Student: The target is a predicted nucleotide-binding protein related to the universal stress protein UspA, from Methanopyri. Target sequence: MPRKILVPFDGSEPAELALKWALLDAHDHGFPIKVMYVVDRSLDLLTGFAPRETVLKELKERGEKILEEAEQIAGELGVDVKIEKKVCVGIPWREIVREAEDDEEINLIVMGSHGRTGPEHAILGSVAENVIRHSPVNVLVVKREKRVEDSVEESSRR
The binder is a minibinder of 65 residues. Starting sequence: MKEKIIIFIQFPRKDGSALRIKVKIEKSSDGEFSVNIYYNDDYLDAEENELLSSFIKRFIKLLRQ

A model of the two together, with the target as the first chain:
Amino acid sequence: MPRKILVPFDGSEPAELALKWALLDAHDHGFPIKVMYVVDRSLDLLTGFAPRETVLKELKERGEKILEEAEQIAGELGVDVKIEKKVCVGIPWREIVREAEDDEEINLIVMGSHGRTGPEHAILGSVAENVIRHSPVNVLVVKREKRVEDSVEESSRR
Amino acid sequence: MKEKIIIFIQFPRKDGSALRIKVKIEKSSDGEFSVNIYYNDDYLDAEENELLSSFIKRFIKLLRQ
């Protein structure tokens, strides 16, 4: 049965944890993964005086460099996984869901809870929340945080 | 120092609804793990149970490294 894990990856710590999980799972099962970066068209294309095409090309190139980090992470883990890389332009959660719809081999999305710029105090970033709500496939969203001792340890003294 | 990972999992279902699961994995300073699982529904089918177990086991293995 074909299987491929889609990993939205922007280089953030939650995305890196998600990627490591996916790489280890794919390695053990012999599946490929697809790492994906979305240039957010709604936020970056209307600023400044530079031509739209030039700005878009530069943002795509930055995305490609970020996706090269995924190869480096795989090497550090010592896994042998086929990594497909894709840079898209659009609304991030829509492009992620569309990719899972269009590539029938994708049966799981594994992603971080927040991107590089999301509000840290939110439980989930807007991209992850919308992917969860709209995904046609299973979704795994990861958040790492340090435990707050005081709220749990009110009776630590007895 | 304790580490905590929160995992949100969605399993879409045939009726258009979705099973949503929140998993808290905590690693204590002595290396022991505790896992707390919260569901929006009381039941998982066999495939959903297998996937959930597999996802959690993989995270625990990753955190041991």
């Amino acid at each position: 049965m074909p299987r491929k894990i889609l990993v939205p990856f922007d280089g953030s710590e939650p995305a890196e944890l998600a990627l490591k999980w996916a790489l280890l799972d794919a390695h053990d099962h012999g599946f490929p993964i697809k790492v994906m970066y979305v240039v957010d068209r709604s936020l970056d294309l209307l600023t400044g005086f530079a031509p739209r095409e030039t700005v878009l090309k530069e943002l795509k190139e930055r995305g490609e460099k970020i996706l090269e980090e995924a190869e480096q992470i795989a090497g550090e883990l010592g896994v042998d996984v086929k990594i497909e890389k894709k840079v898209c332009v659009g609304i991030p959660w829509r492009e992620i869901v569309r990719e899972a719809e269009d590539d029938e081999e994708i049966n799981l999305i594994v992603m971080g809870s927040h991107g590089r710029t999301g509000p840290e105090h939110a439980i989930l970033g807007s991209v992850a929340e919308n992917v969860i709500r709209h995904s046609p496939v299973n979704v795994l969203v990861v958040k790492r945080e340090k435990r707050v001792e005081d709220s749990v340890e009110e009776s630590s003294r007895r | 120092m304790k580490e905590k990972i929160i995992i949100f999992i969605q399993f879409p279902r045939k009726d258009g609804s979705a099973l949503r699961i929140k998993v808290k994995i905590e690693k204590s300073s002595d290396g022991e793990f505790s896992v707390n699982i919260y569901y929006n529904d009381d039941y998982l089918d066999a495939e959903e149970n297998e996937l959930l177990s597999s996802f959690i086991k993989r995270f625990i293995k990753l955190l041991r490294q």
Where on the target does it sit?

Tutor: On two neighbouring surfaces. The binder's first strand runs beside a target strand, with backbone hydrogen bonds to Val139, Val141, Lys143 and Glu145 of the target. The binder's helix lies over a target helix carrying Leu17, Lys20, Trp21, Leu24, Asp25 and Asp28. Binder Phe55, Phe59 and Leu62 cover the greasy part of that helix, while binder Arg58 forms salt bridges with the two aspartates. All of this, structures and binding effects alike, is computed; none of it has been measured in a laboratory.

Student: The first edit is Ile7→Leu, in the binder's first strand. Ile7 rests against target Leu140. What does leucine do?

Tutor: It is a better predicted binder, so Leu7 joins the running best. Leu7 keeps Leu140 and also reaches target Val142. Nearby, binder Phe59 trades Leu140 for Leu17, and binder Ile5 loses its contact with Leu17. A plausible reason is that leucine's differently branched side chain covers this greasy strand more fully.

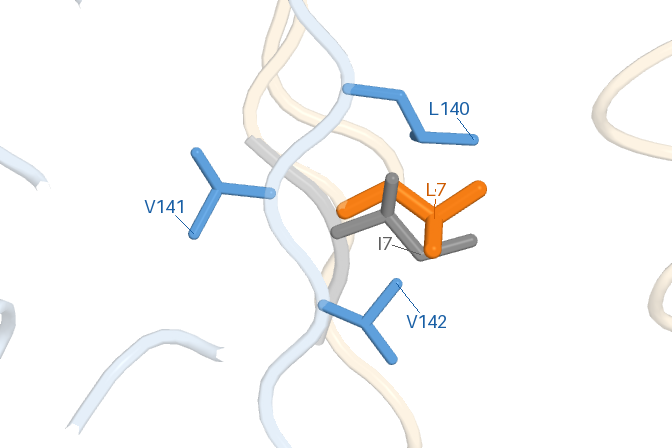
Ile7→Leu in close-up, with the old side chain gray, the new one orange, and target Leu140, Val141 and Val142 blue. Dashes in these pictures mark polar contacts in a single prediction; a bond that most other predictions lack is treated as absent in the text.

Student: Next is Lys2→Leu, in the loop before the strand. Lys2 has a salt bridge with target Glu154. Does swapping charge for grease matter?

Tutor: The prediction puts it level with the running best, which keeps Lys2. Leu2 finds no lasting contact on the target. The lost salt bridge probably contributed little, as can happen with charged pairs at an interface's exposed edge.

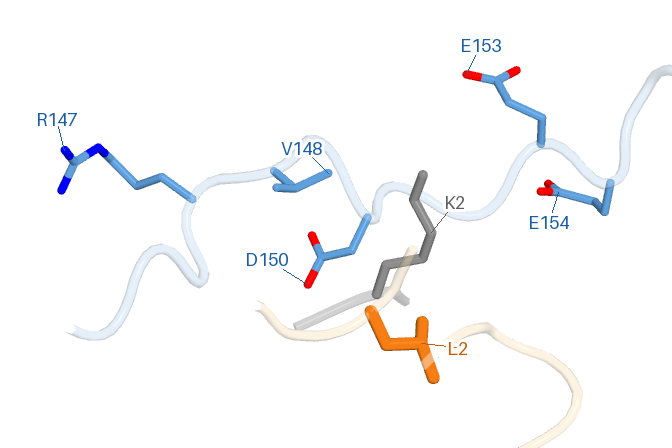
Lys2→Leu beside target Arg147, Val148, Asp150, Glu153 and Glu154.

Student: And Lys2→Pro, at the same loop position, giving up the same salt bridge to target Glu154 for a rigid residue?

Tutor: No real difference is computed here, and Lys2 stays. Pro2 has no lasting target contact either. With a greasy residue and a rigid one both scoring as neutral, this position seems tolerant.

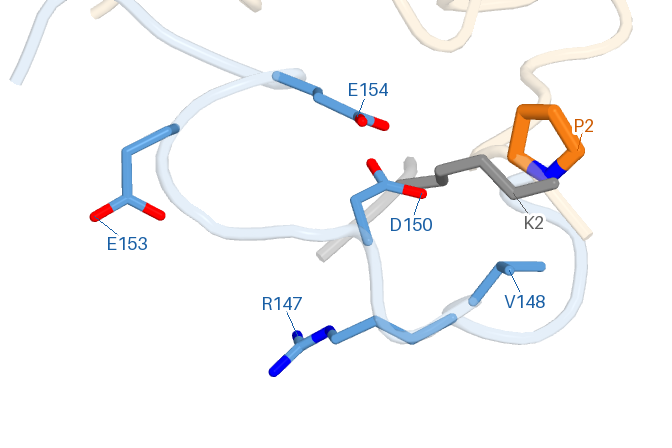
Lys2→Pro beside target Arg147, Val148, Asp150, Glu153 and Glu154.

Student: Now two edits together: Pro12→Val + Phe55→Tyr. Pro12, at the end of the first strand, rests on target Val137 and Asn138. Phe55, on the helix, sits against target Trp21, Leu108 and Leu140, and its backbone hydrogen-bonds to Trp21.

Tutor: The pair comes out ahead in the prediction, and both edits are carried forward. Val12 now touches target Pro136 and Val137, and its backbone gains a hydrogen bond to Asn138. Tyr55 keeps all of Phe55's contacts. Binder Arg20 also comes to rest on target Ile132. Valine suits a strand better than proline, which may help, but the two edits are never separated, so neither can claim the gain.

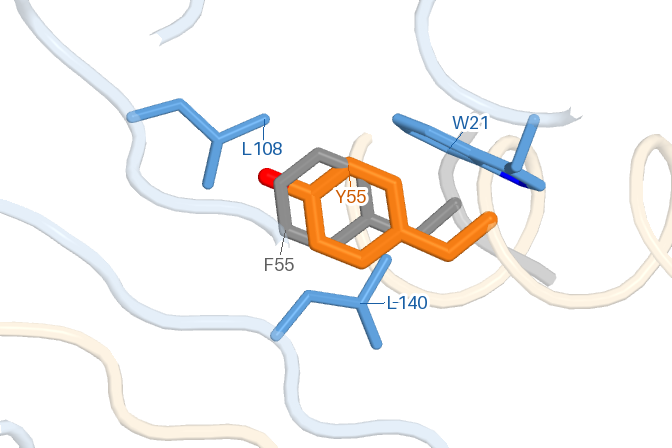
Phe55→Tyr beside target Trp21, Leu108 and Leu140.

Student: The next round is Arg58→Gln + Phe59→Asp, side by side on the helix. Arg58 lies over target Trp21, Leu24 and Asp25, with salt bridges to Asp25 and Asp28. Phe59 is held among target Leu17, Trp21, Leu140 and Val142.

Tutor: This is a far poorer predicted binder, so Arg58 and Phe59 remain. Gln58 still covers Trp21, Leu24 and Asp25, but has only a hydrogen bond to Asp28 in place of the salt bridges. Asp59 touches Trp21 alone. Binder Lys61 picks up a salt bridge with Asp28, which evidently doesn't compensate. A small, charged side chain in a greasy pocket is a likely cause, though the loss of Arg58's charge may share the blame.

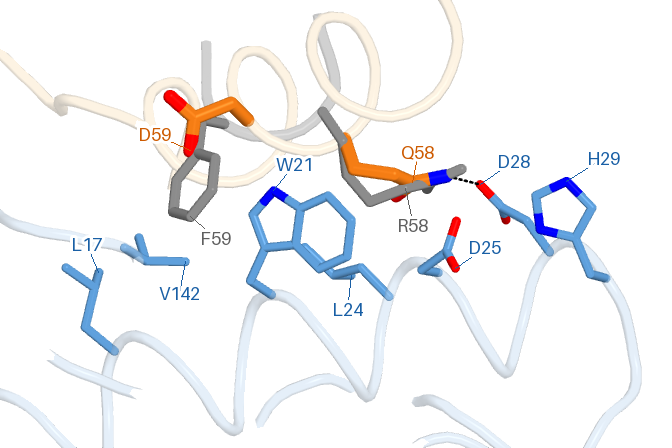
Arg58→Gln + Phe59→Asp beside target Leu17, Trp21, Leu24, Asp25, Asp28, His29 and Val142.

Student: Then Glu3→Thr + Phe59→His. Glu3, at the start of the first strand, has a salt bridge with target Arg144. Phe59 has the four greasy neighbours just described. Histidine is at least aromatic.

Tutor: It is computed to be strongly unfavorable, and neither edit is kept. Thr3 makes no lasting contact, so the salt bridge is gone. His59 holds on to Leu17 and Trp21 but loses Leu140 and Val142. Histidine is smaller and more polar than phenylalanine, which probably suits this pocket badly, but the lost charge pair at position 3 could also contribute.

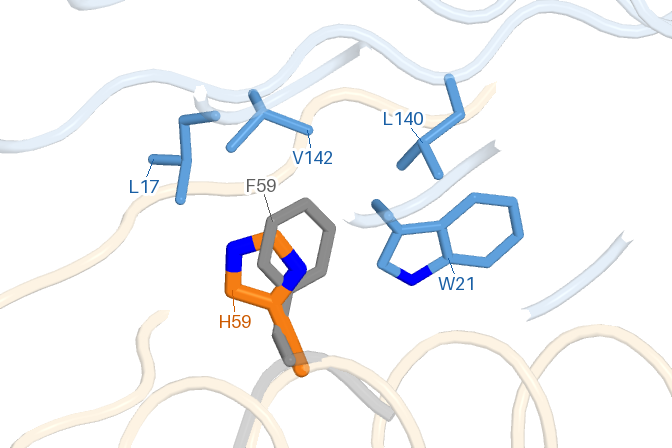
Phe59→His beside target Leu17, Trp21, Leu140 and Val142.

Student: What about Glu3→Asn + Phe59→Lys? The old contacts are the same: Glu3 with target Arg144, and Phe59 with Leu17, Trp21, Leu140 and Val142.

Tutor: The prediction places it far behind the running best, which is unchanged. The model doesn't settle on a trustworthy placement for this variant, so no new contacts can be described. Lysine's positive charge is a poor match for greasy surroundings, which is the likeliest reason, with Glu3 again an unseparated partner.

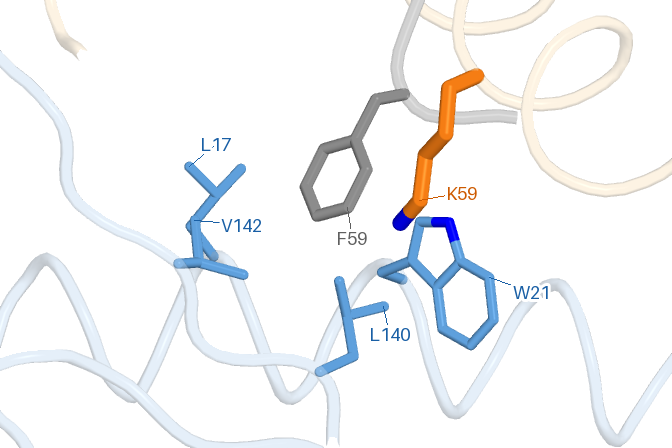
Phe59→Lys, laid onto the earlier design's pose, beside target Leu17, Trp21, Leu140 and Val142.

Student: Asn36→Lys is next, in the binder's third strand. Asn36 has no lasting contact with the target. Could a positive charge there find a partner?

Tutor: It doesn't appear to: the edit is neutral in the prediction, and Asn36 stays. Lys36 makes no lasting target contact either. A side chain that stays clear of the interface would be expected to matter little.

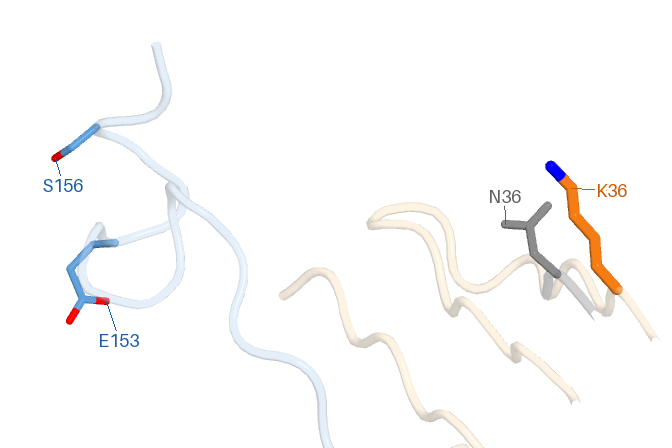
Asn36→Lys beside target Glu153 and Ser156.

Student: Three edits now: Glu3→Gln + Leu51→Asn + Leu63→Tyr. Glu3 pairs with target Arg144. On the helix, Leu51 only grazes target Asn138, and Leu63 only grazes Arg144.

Tutor: The trio is a poorer predicted binder and is set aside. Gln3 loses the salt bridge and gains no lasting contact, while Asn51 and Tyr63 graze the same residues as before. Elsewhere, binder Leu62 loses target Trp21, and binder Lys61 gains a salt bridge with Asp28. Removing Glu3's charge may be part of the cost, but three edits at once leave that open.

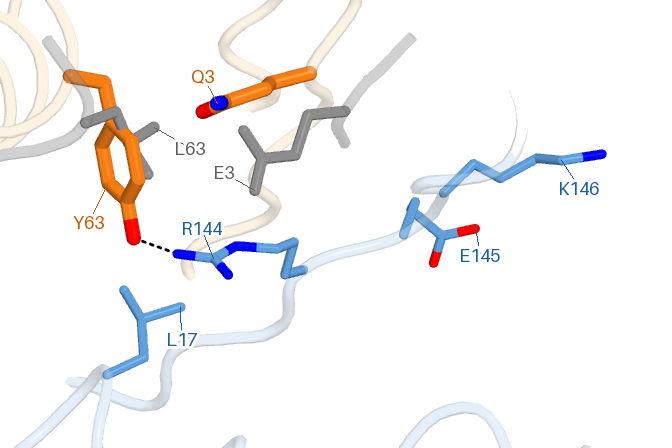
Glu3→Gln + Leu63→Tyr beside target Leu17, Arg144, Glu145 and Lys146.

Student: Back to the first strand with Leu7→Tyr. Leu7 rests on target Leu140 and Val142. Would a larger, aromatic side chain cover them better?

Tutor: It comes out far behind in the prediction, and Leu7 is retained. Tyr7 still touches both Leu140 and Val142, so its own contacts don't reveal the problem. Its neighbours do change: binder Phe8 loses target Val141, and binder Phe59 loses Leu17. Tyrosine is probably too bulky here and disturbs the residues around it.

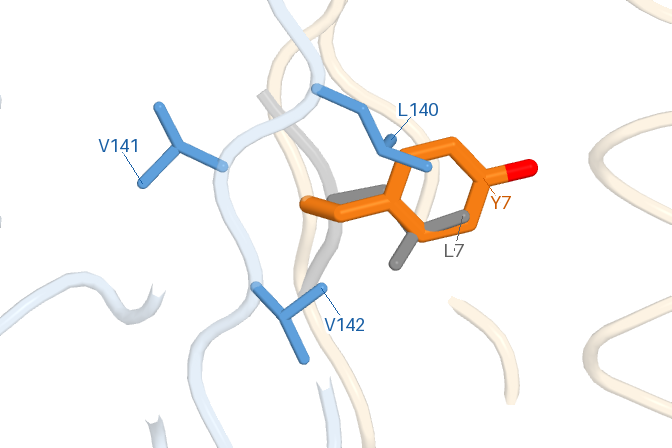
Leu7→Tyr beside target Leu140, Val141 and Val142.

Student: Another set of three: Ile6→Thr + Ile9→Val + Leu62→Ile. In the first strand, Ile6 lies against target Ala122 and Glu145 and shares backbone hydrogen bonding with Lys143, while Ile9 rests on Leu140. On the helix, Leu62 covers target Leu17, Lys20, Trp21 and Leu24.

Tutor: Together they make a better predicted binder, and all three enter the running best. Thr6 keeps the backbone pairing and adds a hydrogen bond to Glu145. Val9 has only slight contact with Val139 and Leu140, and Ile62 keeps just Trp21 and Leu24. Binder Ile5 moves from target Arg144 to Leu17. Threonine's polar group beside a charged residue may help, but much of the contact shrinks, so the contacts don't fully explain the gain, and no single edit can be credited.

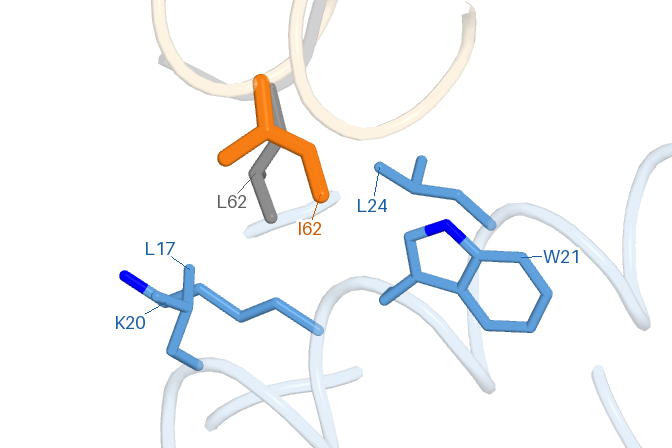
Leu62→Ile beside target Leu17, Lys20, Trp21 and Leu24.

Student: Next, Lys4→Thr + Ile62→Leu. Lys4, in the first strand, pairs with target Glu145 through its backbone and also rests against it. Ile62 touches target Trp21 and Leu24.

Tutor: The prediction sees no meaningful change, so Lys4 and Ile62 stay. Thr4 keeps both of Lys4's contacts. Leu62 recovers Leu17 and Lys20 alongside Trp21 and Leu24, and binder Ile5 and Arg58 gain contacts too. Those additions bring no predicted benefit, a reminder that more contact isn't automatically better.

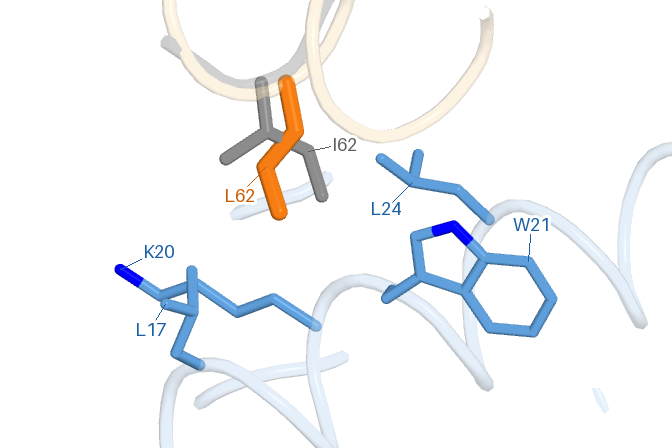
Ile62→Leu beside target Leu17, Lys20, Trp21 and Leu24.

Student: Position 4 by itself, then: Lys4→Met, with the same backbone pairing and contact at target Glu145 at stake.

Tutor: Methionine is on a par with lysine in the prediction, and Lys4 is kept. Met4 retains the backbone pairing and still rests against Glu145. Since the backbone bond doesn't depend on which side chain is present, that may be why the swap is tolerated.

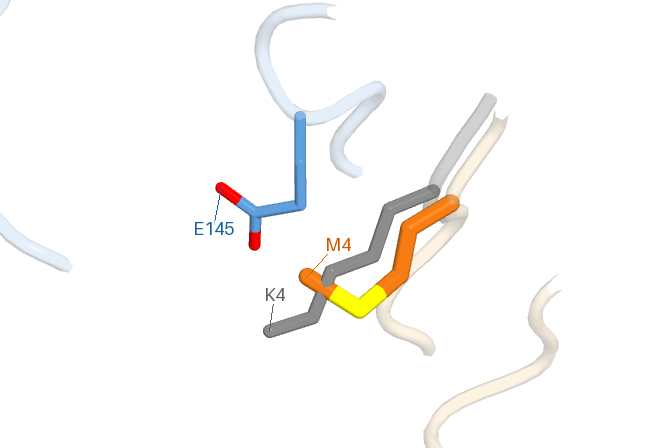
Lys4→Met beside target Glu145.

Student: Now Ile62→Glu on the helix, where Ile62 rests on target Trp21 and Leu24.

Tutor: This one is computed to be unfavorable, and Ile62 stays. Glu62 keeps Leu24 but loses Trp21. Binder Ile5 also lets go of target Leu17, and binder Phe59 of Leu140. A negative charge is probably out of place against this greasy stretch of the target's helix.

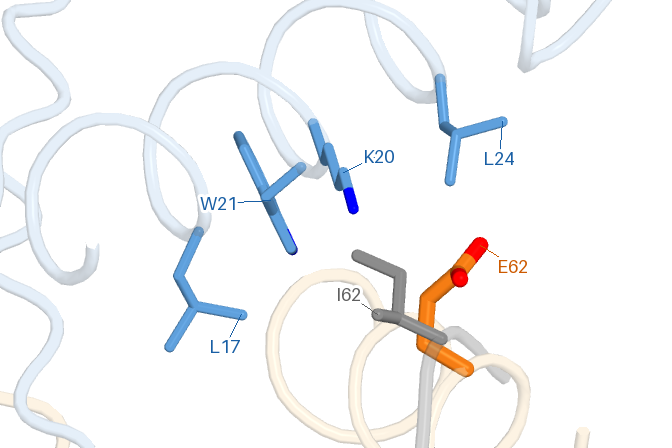
Ile62→Glu beside target Leu17, Lys20, Trp21 and Leu24.

Student: Two first-strand edits: Val9→Ile + Val12→Ala. Val9 has slight contact with target Val139 and Leu140. Val12 rests on target Pro136 and Val137, with a backbone hydrogen bond to Asn138.

Tutor: The pair falls behind in the prediction, so both valines remain. Ile9 settles more firmly on Leu140, while Ala12 keeps Val137 and the backbone bond but loses Pro136. Alanine's smaller side chain may leave that end of the strand undercovered, though Ile9 could be at fault instead.

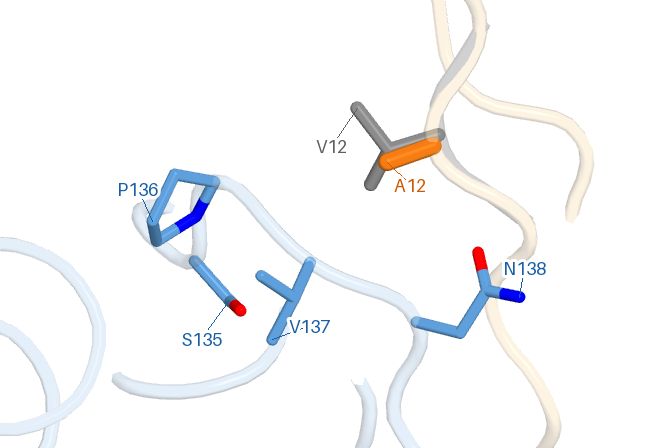
Val12→Ala beside target Ser135, Pro136, Val137 and Asn138.

Student: Then Ile5→Leu, also in the first strand. Ile5 touches target Leu17.

Tutor: Leucine comes out ahead in the prediction, and Leu5 is carried forward. It keeps Leu17 and adds Val142 and Arg144, while binder Met1 loses its contact with target Glu149. Leucine's reach across more of the target is the likely advantage.

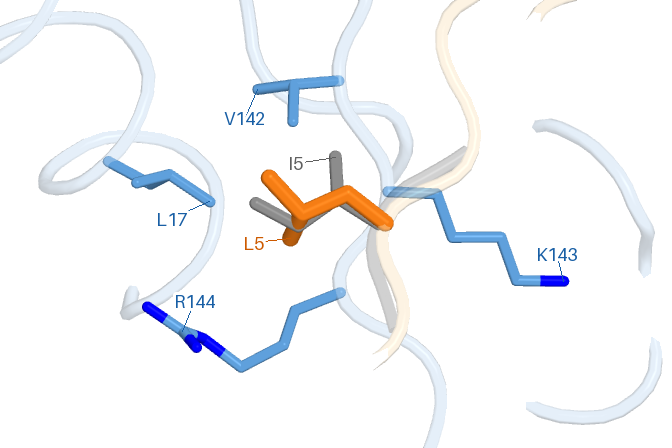
Ile5→Leu beside target Leu17, Val142, Lys143 and Arg144.

Student: Three scattered edits: Ile21→Val + Arg58→Lys + Gln65→Met. Ile21, in the second strand, and Gln65, at the tail, have no lasting target contact. Arg58 covers target Trp21, Leu24 and Asp25, with salt bridges to Asp25 and Asp28.

Tutor: The set is about even with the running best, which stays as it is. Lys58 reproduces all of Arg58's contacts, and Val21 still touches nothing lasting. Met65 now reaches target Leu24 and Leu77, and binder Lys2 and Ser29 gain contacts at the edge. Keeping the positive charge at position 58 probably explains why that swap does no visible harm.

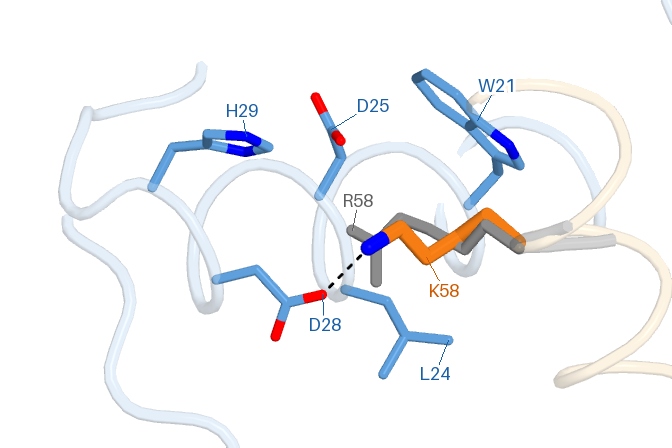
Arg58→Lys beside target Trp21, Leu24, Asp25, Asp28 and His29.

Student: And the same without the strand edit: Arg58→Lys + Gln65→Met, starting from the same contacts?

Tutor: It is also predicted to bind about as well as the running best, and Arg58 and Gln65 are kept. Lys58 still covers Trp21, Leu24 and Asp25, but its salt bridge is now with Asp28 only. Met65 touches Leu24 and Leu77 as before. One charge pair may be enough here, unless the methionine is masking a small loss.

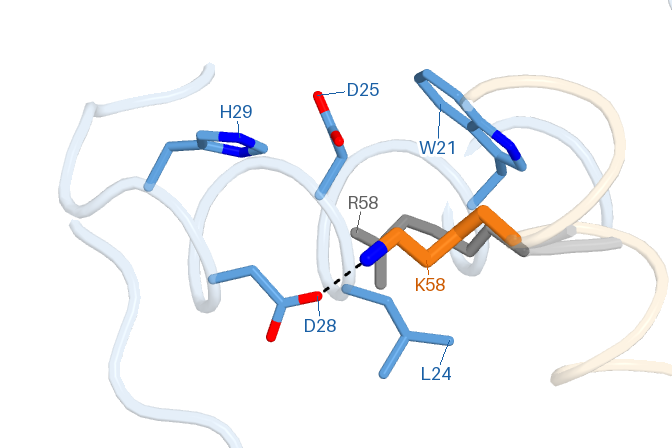
Arg58→Lys beside target Trp21, Leu24, Asp25, Asp28 and His29.

Student: Next is Leu5→Met. Leu5 touches target Leu17, Val142 and Arg144. Methionine is greasy as well, so does it serve equally?

Tutor: No, it is a poorer predicted binder, and Leu5 holds its place. Met5 keeps only Leu17, and binder Leu7 loses target Leu140. Methionine's more flexible chain may hold this surface less well, so greasiness alone doesn't seem to be enough.

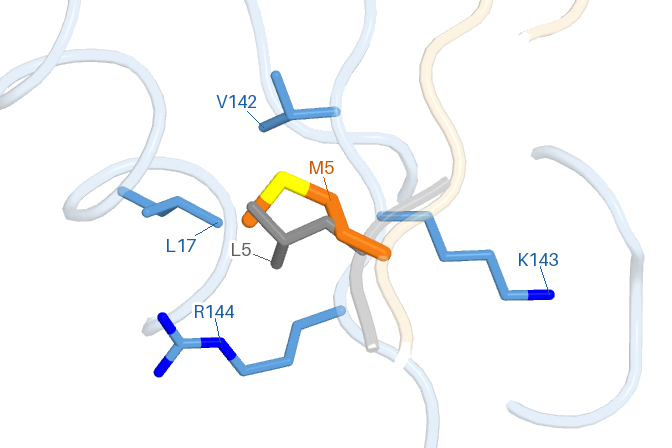
Leu5→Met beside target Leu17, Val142, Lys143 and Arg144.

Student: Where does that leave the design?

Tutor: The overall best is the running best after Ile5→Leu. It differs from the start by Ile5→Leu, Ile6→Thr, Ile7→Leu, Ile9→Val, Pro12→Val, Phe55→Tyr and Leu62→Ile. It is a far better predicted binder than the starting design, and its modelled interface is confident. Final sequence: MKEKLTLFVQFVRKDGSALRIKVKIEKSSDGEFSVNIYYNDDYLDAEENELLSSYIKRFIKILRQ

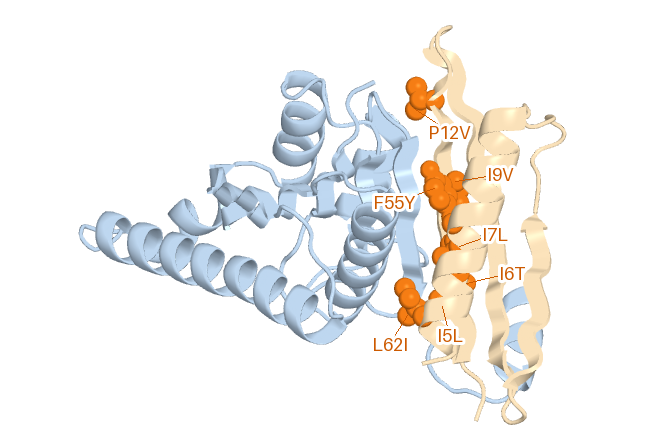
The whole final complex, with the target pale blue, the binder pale orange, and the side chains that differ from the start shown as orange spheres.

Student: So what does this target want from a binder?

Tutor: The predictions favor a strand that pairs with the target's 139–145 stretch and a helix that covers Leu17, Trp21 and Leu24. In the strand, positions 5 and 7 favor leucine: isoleucine is predicted to be weaker at both, as are methionine at 5 and tyrosine at 7. Position 4 accepts lysine or methionine, and apparently threonine, as long as its backbone pairing with Glu145 remains. Threonine at 6 and valine at 9 and 12 belong to the best design, but they were only tested alongside other edits, so their separate worth is uncertain.

On the helix, position 59 appears to need a large greasy aromatic. Aspartate, histidine and lysine all coincide with large predicted losses, though always with a second edit present. Position 62 wants a greasy side chain, with isoleucine and leucine seemingly close and glutamate worse. Position 58 is best kept positive, facing Asp25 and Asp28; arginine and lysine look interchangeable. Tyrosine at 55 keeps phenylalanine's contacts, but its own effect is unproven.

The main things to avoid are charge in the greasy pocket and excess bulk at position 7. Keeping Glu3 opposite Arg144 is a sensible precaution, since every round that removed it fell behind, but always with other edits. Positions 2 and 36 look free to vary, at least among the residues tested.